Minibinder substitutions against an anti-sigma factor antagonist

Our target is an anti-sigma factor antagonist from Thermodesulfobacteriota.

Target sequence: MDITCTLSNNRALVGLSGRMDAVTAPAFEQHCESLITQGTTAVIADMSGLEYISSAGLRSILSSAKKLRTAGGNLSFCGMTGMVDEVFRVSGFFKMFRVFATKDEALAE

Starting binder: SEEELEIRLFREVFKIFEKFIKRYRENGEDPDKVIEDFAREVRENFTEEELKKIGDLIEALIDFFPFAVEQ

Here is the predicted structure of the unmutated complex.
């Protein structure tokens, strides 16, 4: 899984691509922890490049969301497609998190 | 397929989780008791093999419960 990051207006746009599983998910958690340490607590995860998410991936999402919220910020999402979109729908994450169709919509908030 | 099985397991786990969030909100029960009952119901509704696949998610949902009920 590859991670990119763009900082703008005290927000981080974190791009994820590939597969989020037990091997790769810790990198996302560590990246969010680093952002918090740097003073950035509003994170938008761009899921448009993510093709797969496992149970461990969902765990990392929940853990990171908890850490960001505890730090006074939040975790939101954009660009989900395919299997990942279906997982978010069945998980009820759309009820717990802000989810946008595109990164431009997420950034306009 | 394996992905379809995983999605079905996630759907079932989250159905149970939402049931216990609603129960907590409506009845004002001890959160520790609600969490214990959630864990027990999950163990009763899944095989050992299935629990190996979703164990990380179950533990994460238990840990996330206080944040989920505040919404």
């Amino acid at each position: 899984m590859d991670i990119t990051c763009t900082l703008s207006n005290n927000r981080a746009l974190v791009g994820l691509s590939g597969r989020m599983d037990a091997v790769t998910a810790p990198a996302f958690e560590q990246h969010c922890e680093s952002l918090i340490t740097q003073g950035t607590t509003a994170v938008i995860a761009d899921m448009s490049g993510l093709e797969y998410i496992s149970s461990a991936g969902l765990r990392s999402i929940l853990s990171s969301a908890k850490k960001l919220r505890t730090a006074g910020g939040n975790l939101s999402f954009c660009g989900m497609t395919g299997m990942v979109d279906e997982v978010f729908r069945v998980s009820g994450f759309f009820k717990m998190f802000r989810v946008f169709a595109t990164k431009d919509e997420a950034l306009a908030e | 397929s394996e992905e379809e099985l995983e999605i079905r397991l996630f759907r079932e786990v989250f159905k149970i989780f939402e049931k216990f969030i609603k129960r907590y909100r409506e009845n004002g029960e001890d959160p520790d008791k609600v969490i214990e009952d959630f864990a027990r119901e999950v163990r009763e509704n899944f095989t050992e093999e299935e629990l190996k696949k979703i164990g990380d998610l179950i533990e994460a949902l238990i840990d996330f419960f206080p944040f989920a009920v505040e919404q």

Every structure and binding effect we discuss is a computed prediction, and none is a laboratory measurement.

1. Relative to the running best, for now our starting binder, p.Ile7Asn probably binds far worse. Ile7, in the binder's first helix, lies against the target's Met83, Glu86 and Val90. Asparagine keeps no steady contact, and the neighboring binder residue Glu6 loses its hydrogen bond to the target's Tyr52. A polar amide presumably suits this largely greasy patch poorly, so we keep isoleucine.

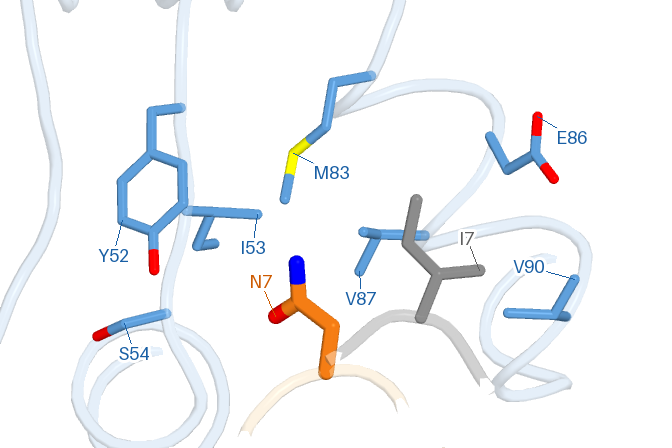
The p.Ile7Asn site, with the old side chain gray, the new one orange, and target residues including Met83, Glu86 and Val90 blue. Only one of the repeated predictions is pictured each time, with dashes for its possible hydrogen bonds; the text follows the consensus of the predictions, so the two can differ.

2. For the p.Asp56Pro variant, predicted affinity stays about level. In the binder's third helix, proline rests against the target's Arg59 just as aspartate does, which suggests that the negative charge matters little here. The running best is unchanged.

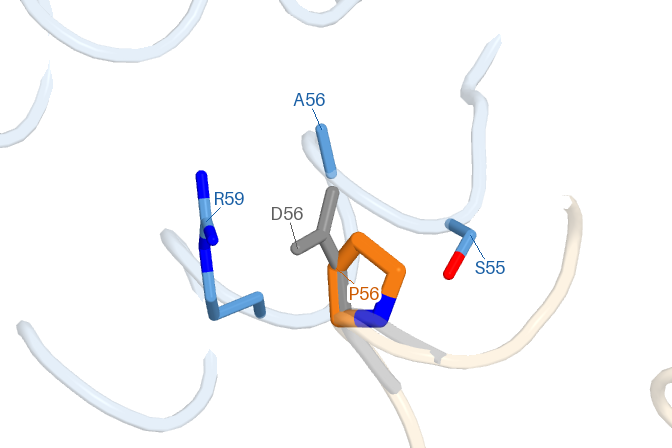
The p.Asp56Pro substitution beside the target's Ser55, Ala56 and Arg59.

3. The p.Arg11Tyr + p.Phe14Val + p.Leu57Ile variant is predicted to be a much weaker binder. In the first helix, Tyr11 adds the target's Ser91 to an existing contact with Val90, while the smaller Val14 trades the target's Phe93 for Gly92. In the third helix, Ile57 gives up leucine's contact with the target's Leu58 and its backbone hydrogen bond to Ser55. The whole binder shifts, and its Glu3 and Glu6 leave the target's Tyr52 for Ser55. We cannot single out one cause, and we keep none of these substitutions.

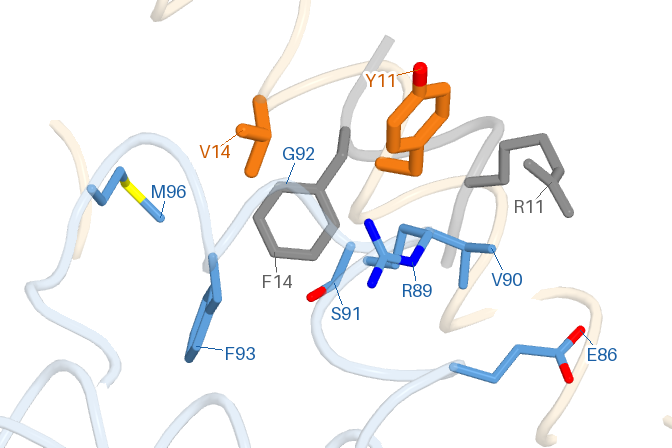
The p.Arg11Tyr and p.Phe14Val substitutions near the target's Val90, Ser91, Gly92 and Phe93.

4. As a result of p.Glu3Trp + p.Leu61Ser + p.Phe64Ile, much of the predicted affinity is lost. The binder can no longer be placed reliably, so we have only the old contacts to reason from. Its Glu3 meets the target's Tyr52, its Leu61 meets Leu62, and its Phe64 spans Leu62, Lys66, Met96 and Phe97. Shrinking two hydrophobic side chains in the third helix plausibly undermines the interface, though the tryptophan may contribute too. We set this design aside.

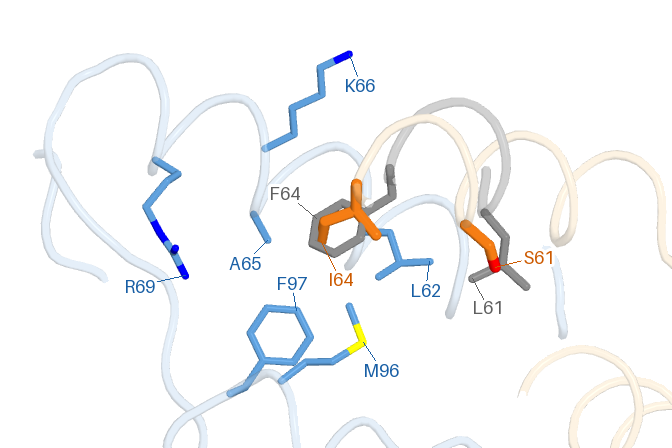
The p.Leu61Ser and p.Phe64Ile substitutions facing the target's Leu62, Lys66, Met96 and Phe97.

5. Modelling p.Lys53Asp suggests essentially unchanged binding. Lys53, in the binder's third helix, only grazes the target's Ser55. With aspartate, this position makes a backbone hydrogen bond to that serine, while the binder's Leu57 loses its own. One bond seems to stand in for the other, and lysine stays.

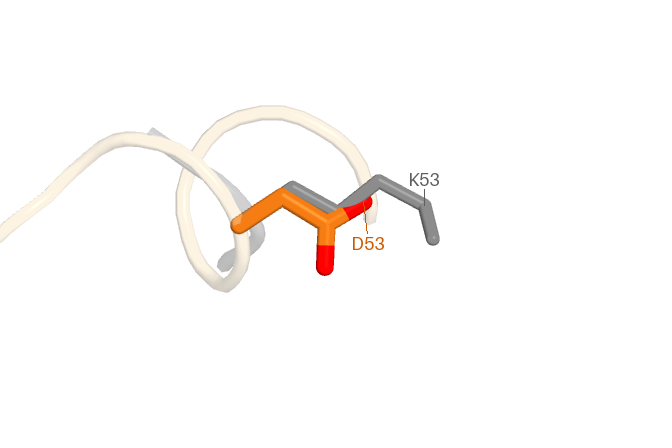
The p.Lys53Asp site, with no target residue near enough to be drawn.

6. Relative to the running best, p.Glu70Ala probably binds about the same. We are at the end of the binder's third helix, where neither side chain makes lasting contact with the target. We still hold the starting sequence.

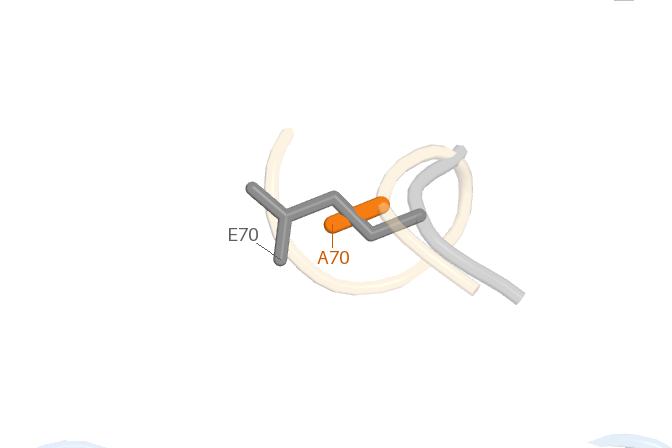
The p.Glu70Ala site, with no target residue close enough to show.

7. For the p.Glu3Lys variant, computed affinity holds roughly steady. Lysine lies against the target's Tyr52 as glutamate does, although it brings a positive charge near the target's Arg19. Perhaps any repulsion is mild at this end of the first helix. We retain glutamate.

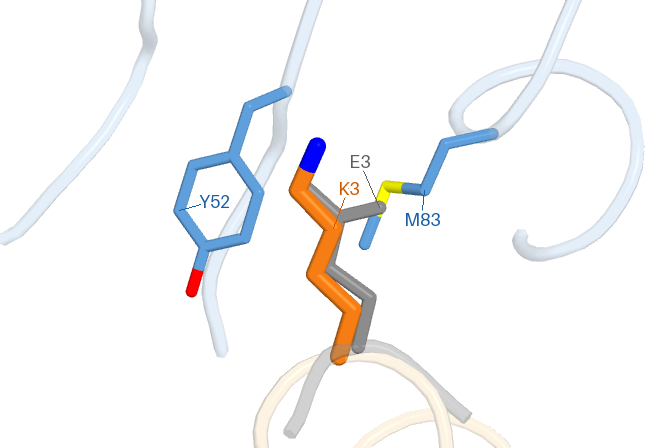
The p.Glu3Lys substitution near the target's Tyr52 and Met83.

8. The p.Phe14Gly + p.Val42Ile + p.Asp56Pro variant, set against the running best, is predicted to be a stronger binder. Glycine removes the ring that lay against the target's Ser91 and Phe93, and the binder's Leu57 now reaches Phe93. The binder's Glu18 also settles against the target's Lys95, while its Ile7 loses Val90. Position 42, in the second helix, has no steady target contact before or after, and Pro56 keeps the contact with the target's Arg59. Removing the ring may let the surfaces fit better, but proline alone was neutral and the other two substitutions are untested singly, so the credit stays shared. All three go forward in the new running best.

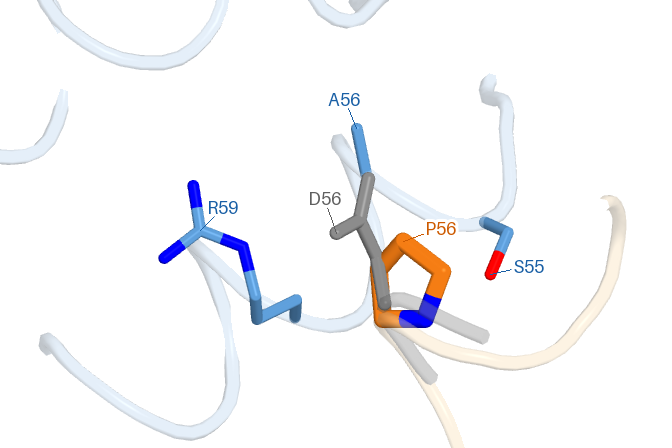
The p.Asp56Pro substitution in this design, with the target's Ser55, Ala56 and Arg59.

9. With p.Ala68Met, predicted affinity drops sharply. Ala68, late in the binder's third helix, touches the target's Met96, and so does methionine. The contacts therefore do not explain the loss, although a longer side chain may be hard to accommodate here. Alanine stays.

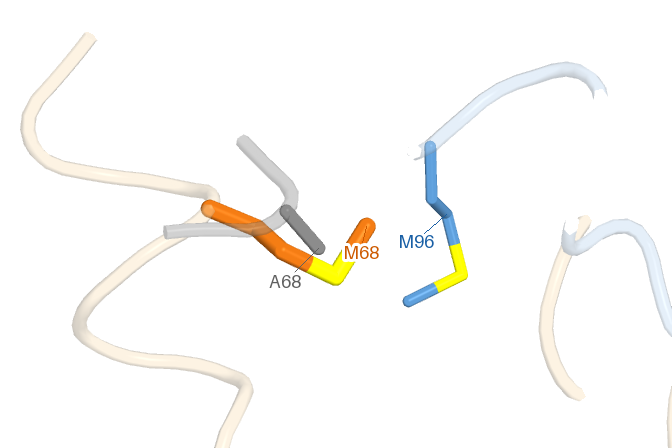
The p.Ala68Met substitution next to the target's Met96.

10. Modelling p.Ala68Lys suggests much poorer binding. Lysine loses alanine's contact with the target's Met96 and finds no stable replacement. Since both a long nonpolar and a long charged side chain fare badly, size is the likelier common problem. Again we keep alanine.

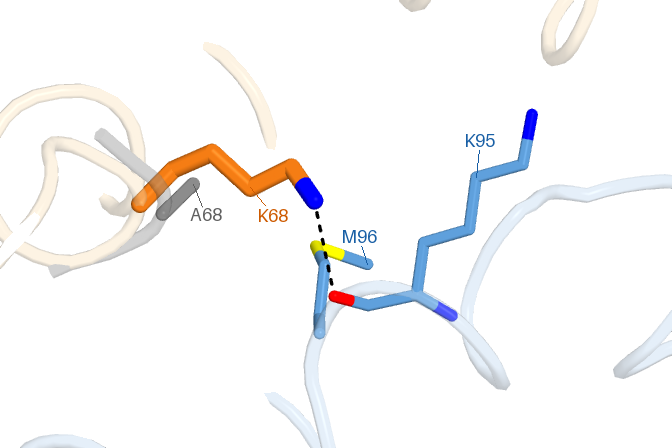
The p.Ala68Lys substitution near the target's Lys95 and Met96.

11. Relative to the running best, p.Phe64Tyr probably binds about as well. Either ring sits among the target's Leu62, Ala65, Lys66, Met96 and Phe97, though with tyrosine the binder's Leu57 loses its backbone bond to the target's Ser55. The site apparently tolerates a hydroxyl without rewarding it, so phenylalanine remains.

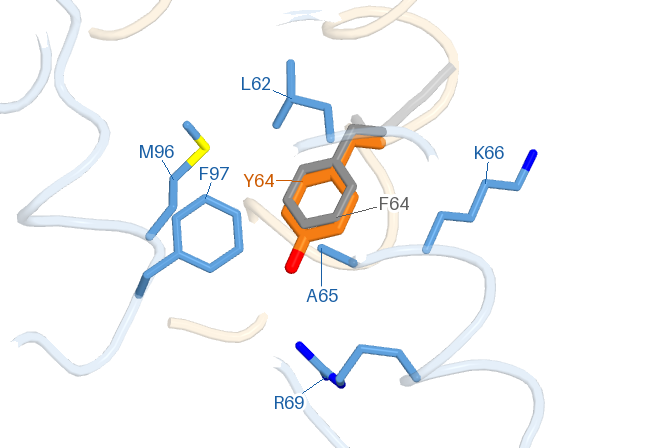
The p.Phe64Tyr substitution among the target's Leu62, Ala65, Lys66, Met96 and Phe97.

12. For the p.Glu6Leu + p.Glu18Met + p.Asp63Ala variant, predicted affinity falls. Leu6 still touches the target's Tyr52 but cannot form glutamate's hydrogen bond. Met18 exchanges a salt bridge with the target's Lys95 for packing against Gly92, Lys95 and Met96. In the third helix, Ala63 gives up aspartate's salt bridge with the target's Lys66. Extra packing appears elsewhere, including the binder's Phe17 against the target's Met96, but it seemingly cannot repay the combined loss of polar interactions. We keep the acidic residues.

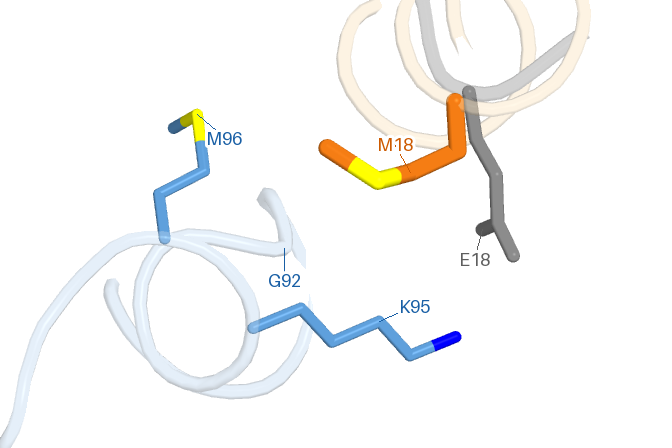
The p.Glu18Met substitution beside the target's Gly92, Lys95 and Met96.

13. The p.Glu3Lys + p.Pro56Asp + p.Phe67Trp variant is expected to be a weaker binder than the running best. Lys3 stays against the target's Tyr52, and the restored Asp56 touches Ser55 and Ala56 as well as Arg59. Trp67, in the third helix, keeps phenylalanine's contacts with the target's Lys66 and Arg69 and adds a backbone hydrogen bond to Arg69. These contacts offer no clear reason for the decline. The swaps at positions 3 and 56 were each neutral in the starting binder, which casts suspicion on tryptophan without isolating it. Nothing carries forward.

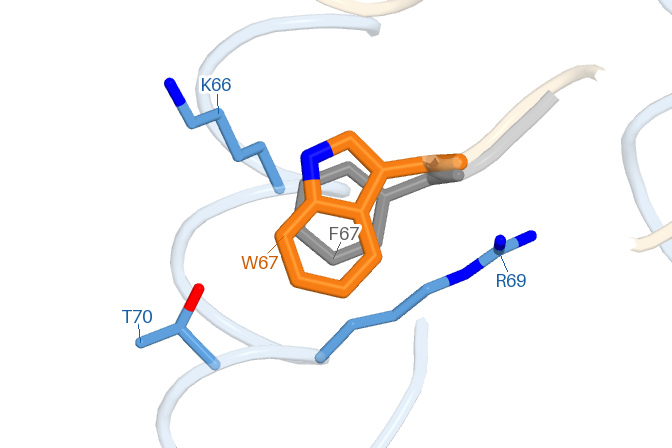
The p.Phe67Trp substitution alongside the target's Lys66, Arg69 and Thr70.

14. With p.Glu3Lys + p.Glu6Lys + p.Ala60Ser, a large part of the predicted affinity is lost. Lys3 moves from the target's Tyr52 to Met83, and Lys6 keeps a hydrogen bond to Tyr52 but no longer lies against it. Ser60, in the third helix, meets the target's Arg59 and Leu62 as alanine does, yet the binder's Leu57 loses both Ser55 and Phe93 on the target. Added positive charge near the target's Arg19 could be responsible, as could extra bulk at position 60. The running best stands.

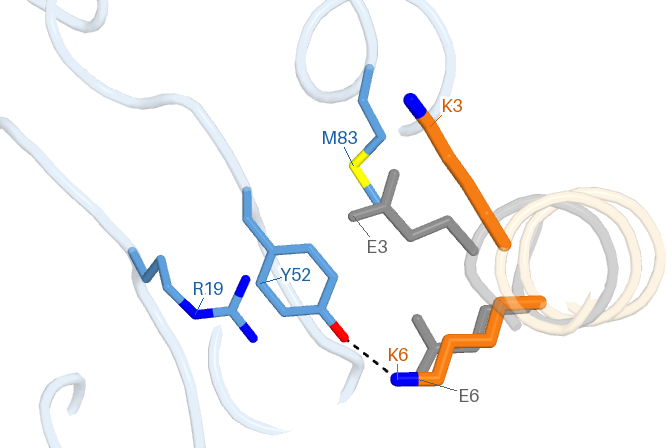
The p.Glu3Lys and p.Glu6Lys substitutions near the target's Arg19, Tyr52 and Met83.

15. Modelling p.Glu6Met + p.Phe10His + p.Ala68Gly suggests far poorer binding. Met6 lets go of the target's Tyr52, as does the binder's Glu3, and Gly68 only brushes the target's Met96. His10 keeps phenylalanine's contacts with the target's Ser55, Leu58 and Val87, but puts a more polar ring on a mostly hydrophobic surface. The binder's Ile54 and Pro56 gain contacts around the target's Ser55, while its Lys53 loses a backbone bond there. Any of the three substitutions could contribute, and we keep none.

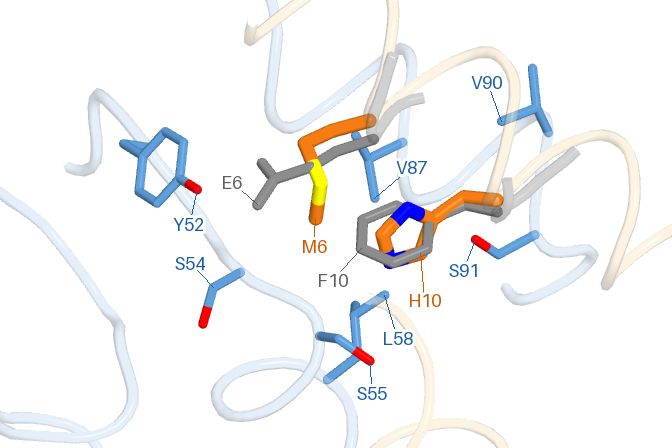
The p.Glu6Met and p.Phe10His substitutions near the target's Tyr52, Ser55, Leu58 and Val87.

16. Relative to the running best, p.Ala60Gly probably binds far better. Alanine presses against the target's Arg59 and Leu62, whereas glycine hardly reaches them. Meanwhile the binder's Ile54 gains a backbone hydrogen bond to the target's Ser55, and its Pro56 gains contact with Ser55 and Ala56. Removing the methyl group may let the third helix sit closer, which would also fit the poor result with serine in design 14. The same new contacts arise in design 15, however, so they alone do not guarantee a gain. Glycine goes forward.

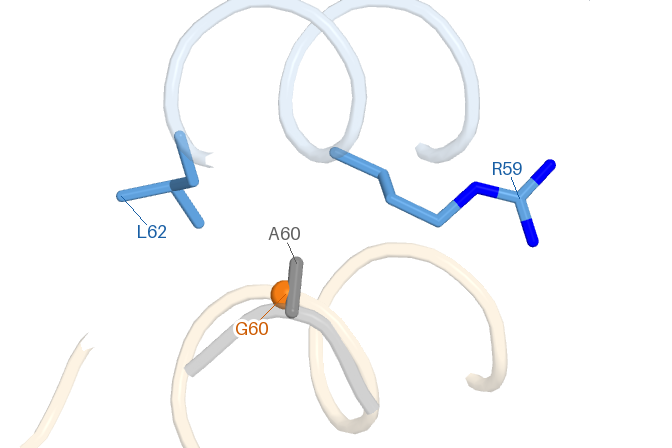
The p.Ala60Gly substitution opposite the target's Arg59 and Leu62.

Our best design overall is p.Phe14Gly + p.Val42Ile + p.Asp56Pro + p.Ala60Gly. It is predicted to bind far better than the starting binder, and its interface is modelled with confidence.

Final binder: SEEELEIRLFREVGKIFEKFIKRYRENGEDPDKVIEDFAREIRENFTEEELKKIGPLIEGLIDFFPFAVEQ

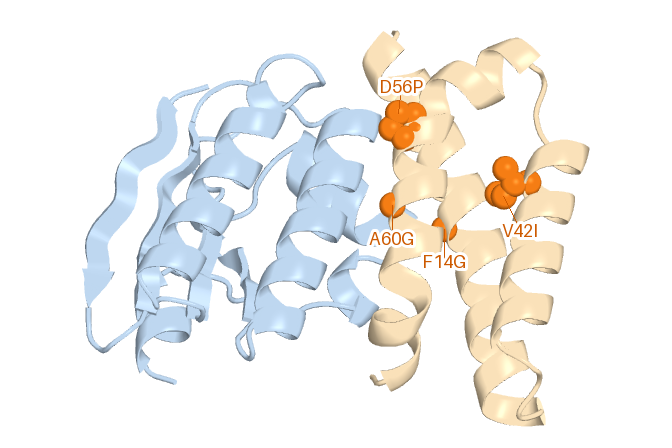
The final complex, with the target pale blue, the binder pale orange and side chains that differ from the start as orange spheres.

So what does this target want? The predictions favor hydrophobic side chains along the binder's first and third helices: Ile7 against the target's Met83, Phe10 against Leu58 and Val87, Leu57 against Leu58 and Phe93, and Leu61 against Leu62. At binder position 64, phenylalanine or tyrosine covers the patch around the target's Met96 and Phe97. Among these, only positions 7 and 64 are tested singly.

Around that core, the predictions favor acidic partners, with the binder's Glu6, Glu18 and Asp63 meeting the target's Tyr52, Lys95 and Lys66, although that evidence comes from combined substitutions. The final model also pairs the binder's Glu59 and Arg11 with the target's Arg59 and Glu86, and the backbone of binder residues 53, 54 and 57 bonds to the target's Ser55.

Finally, the predictions favor small residues where the surfaces seem to come close: glycine at binder position 60, alanine at 68 and, less certainly, glycine at 14. Positions 3, 53, 56 and 70 tolerate the single changes tried. What the predictions tell us to avoid is a polar residue such as asparagine at 7, a long side chain at 68, and stripping away the acidic partners together.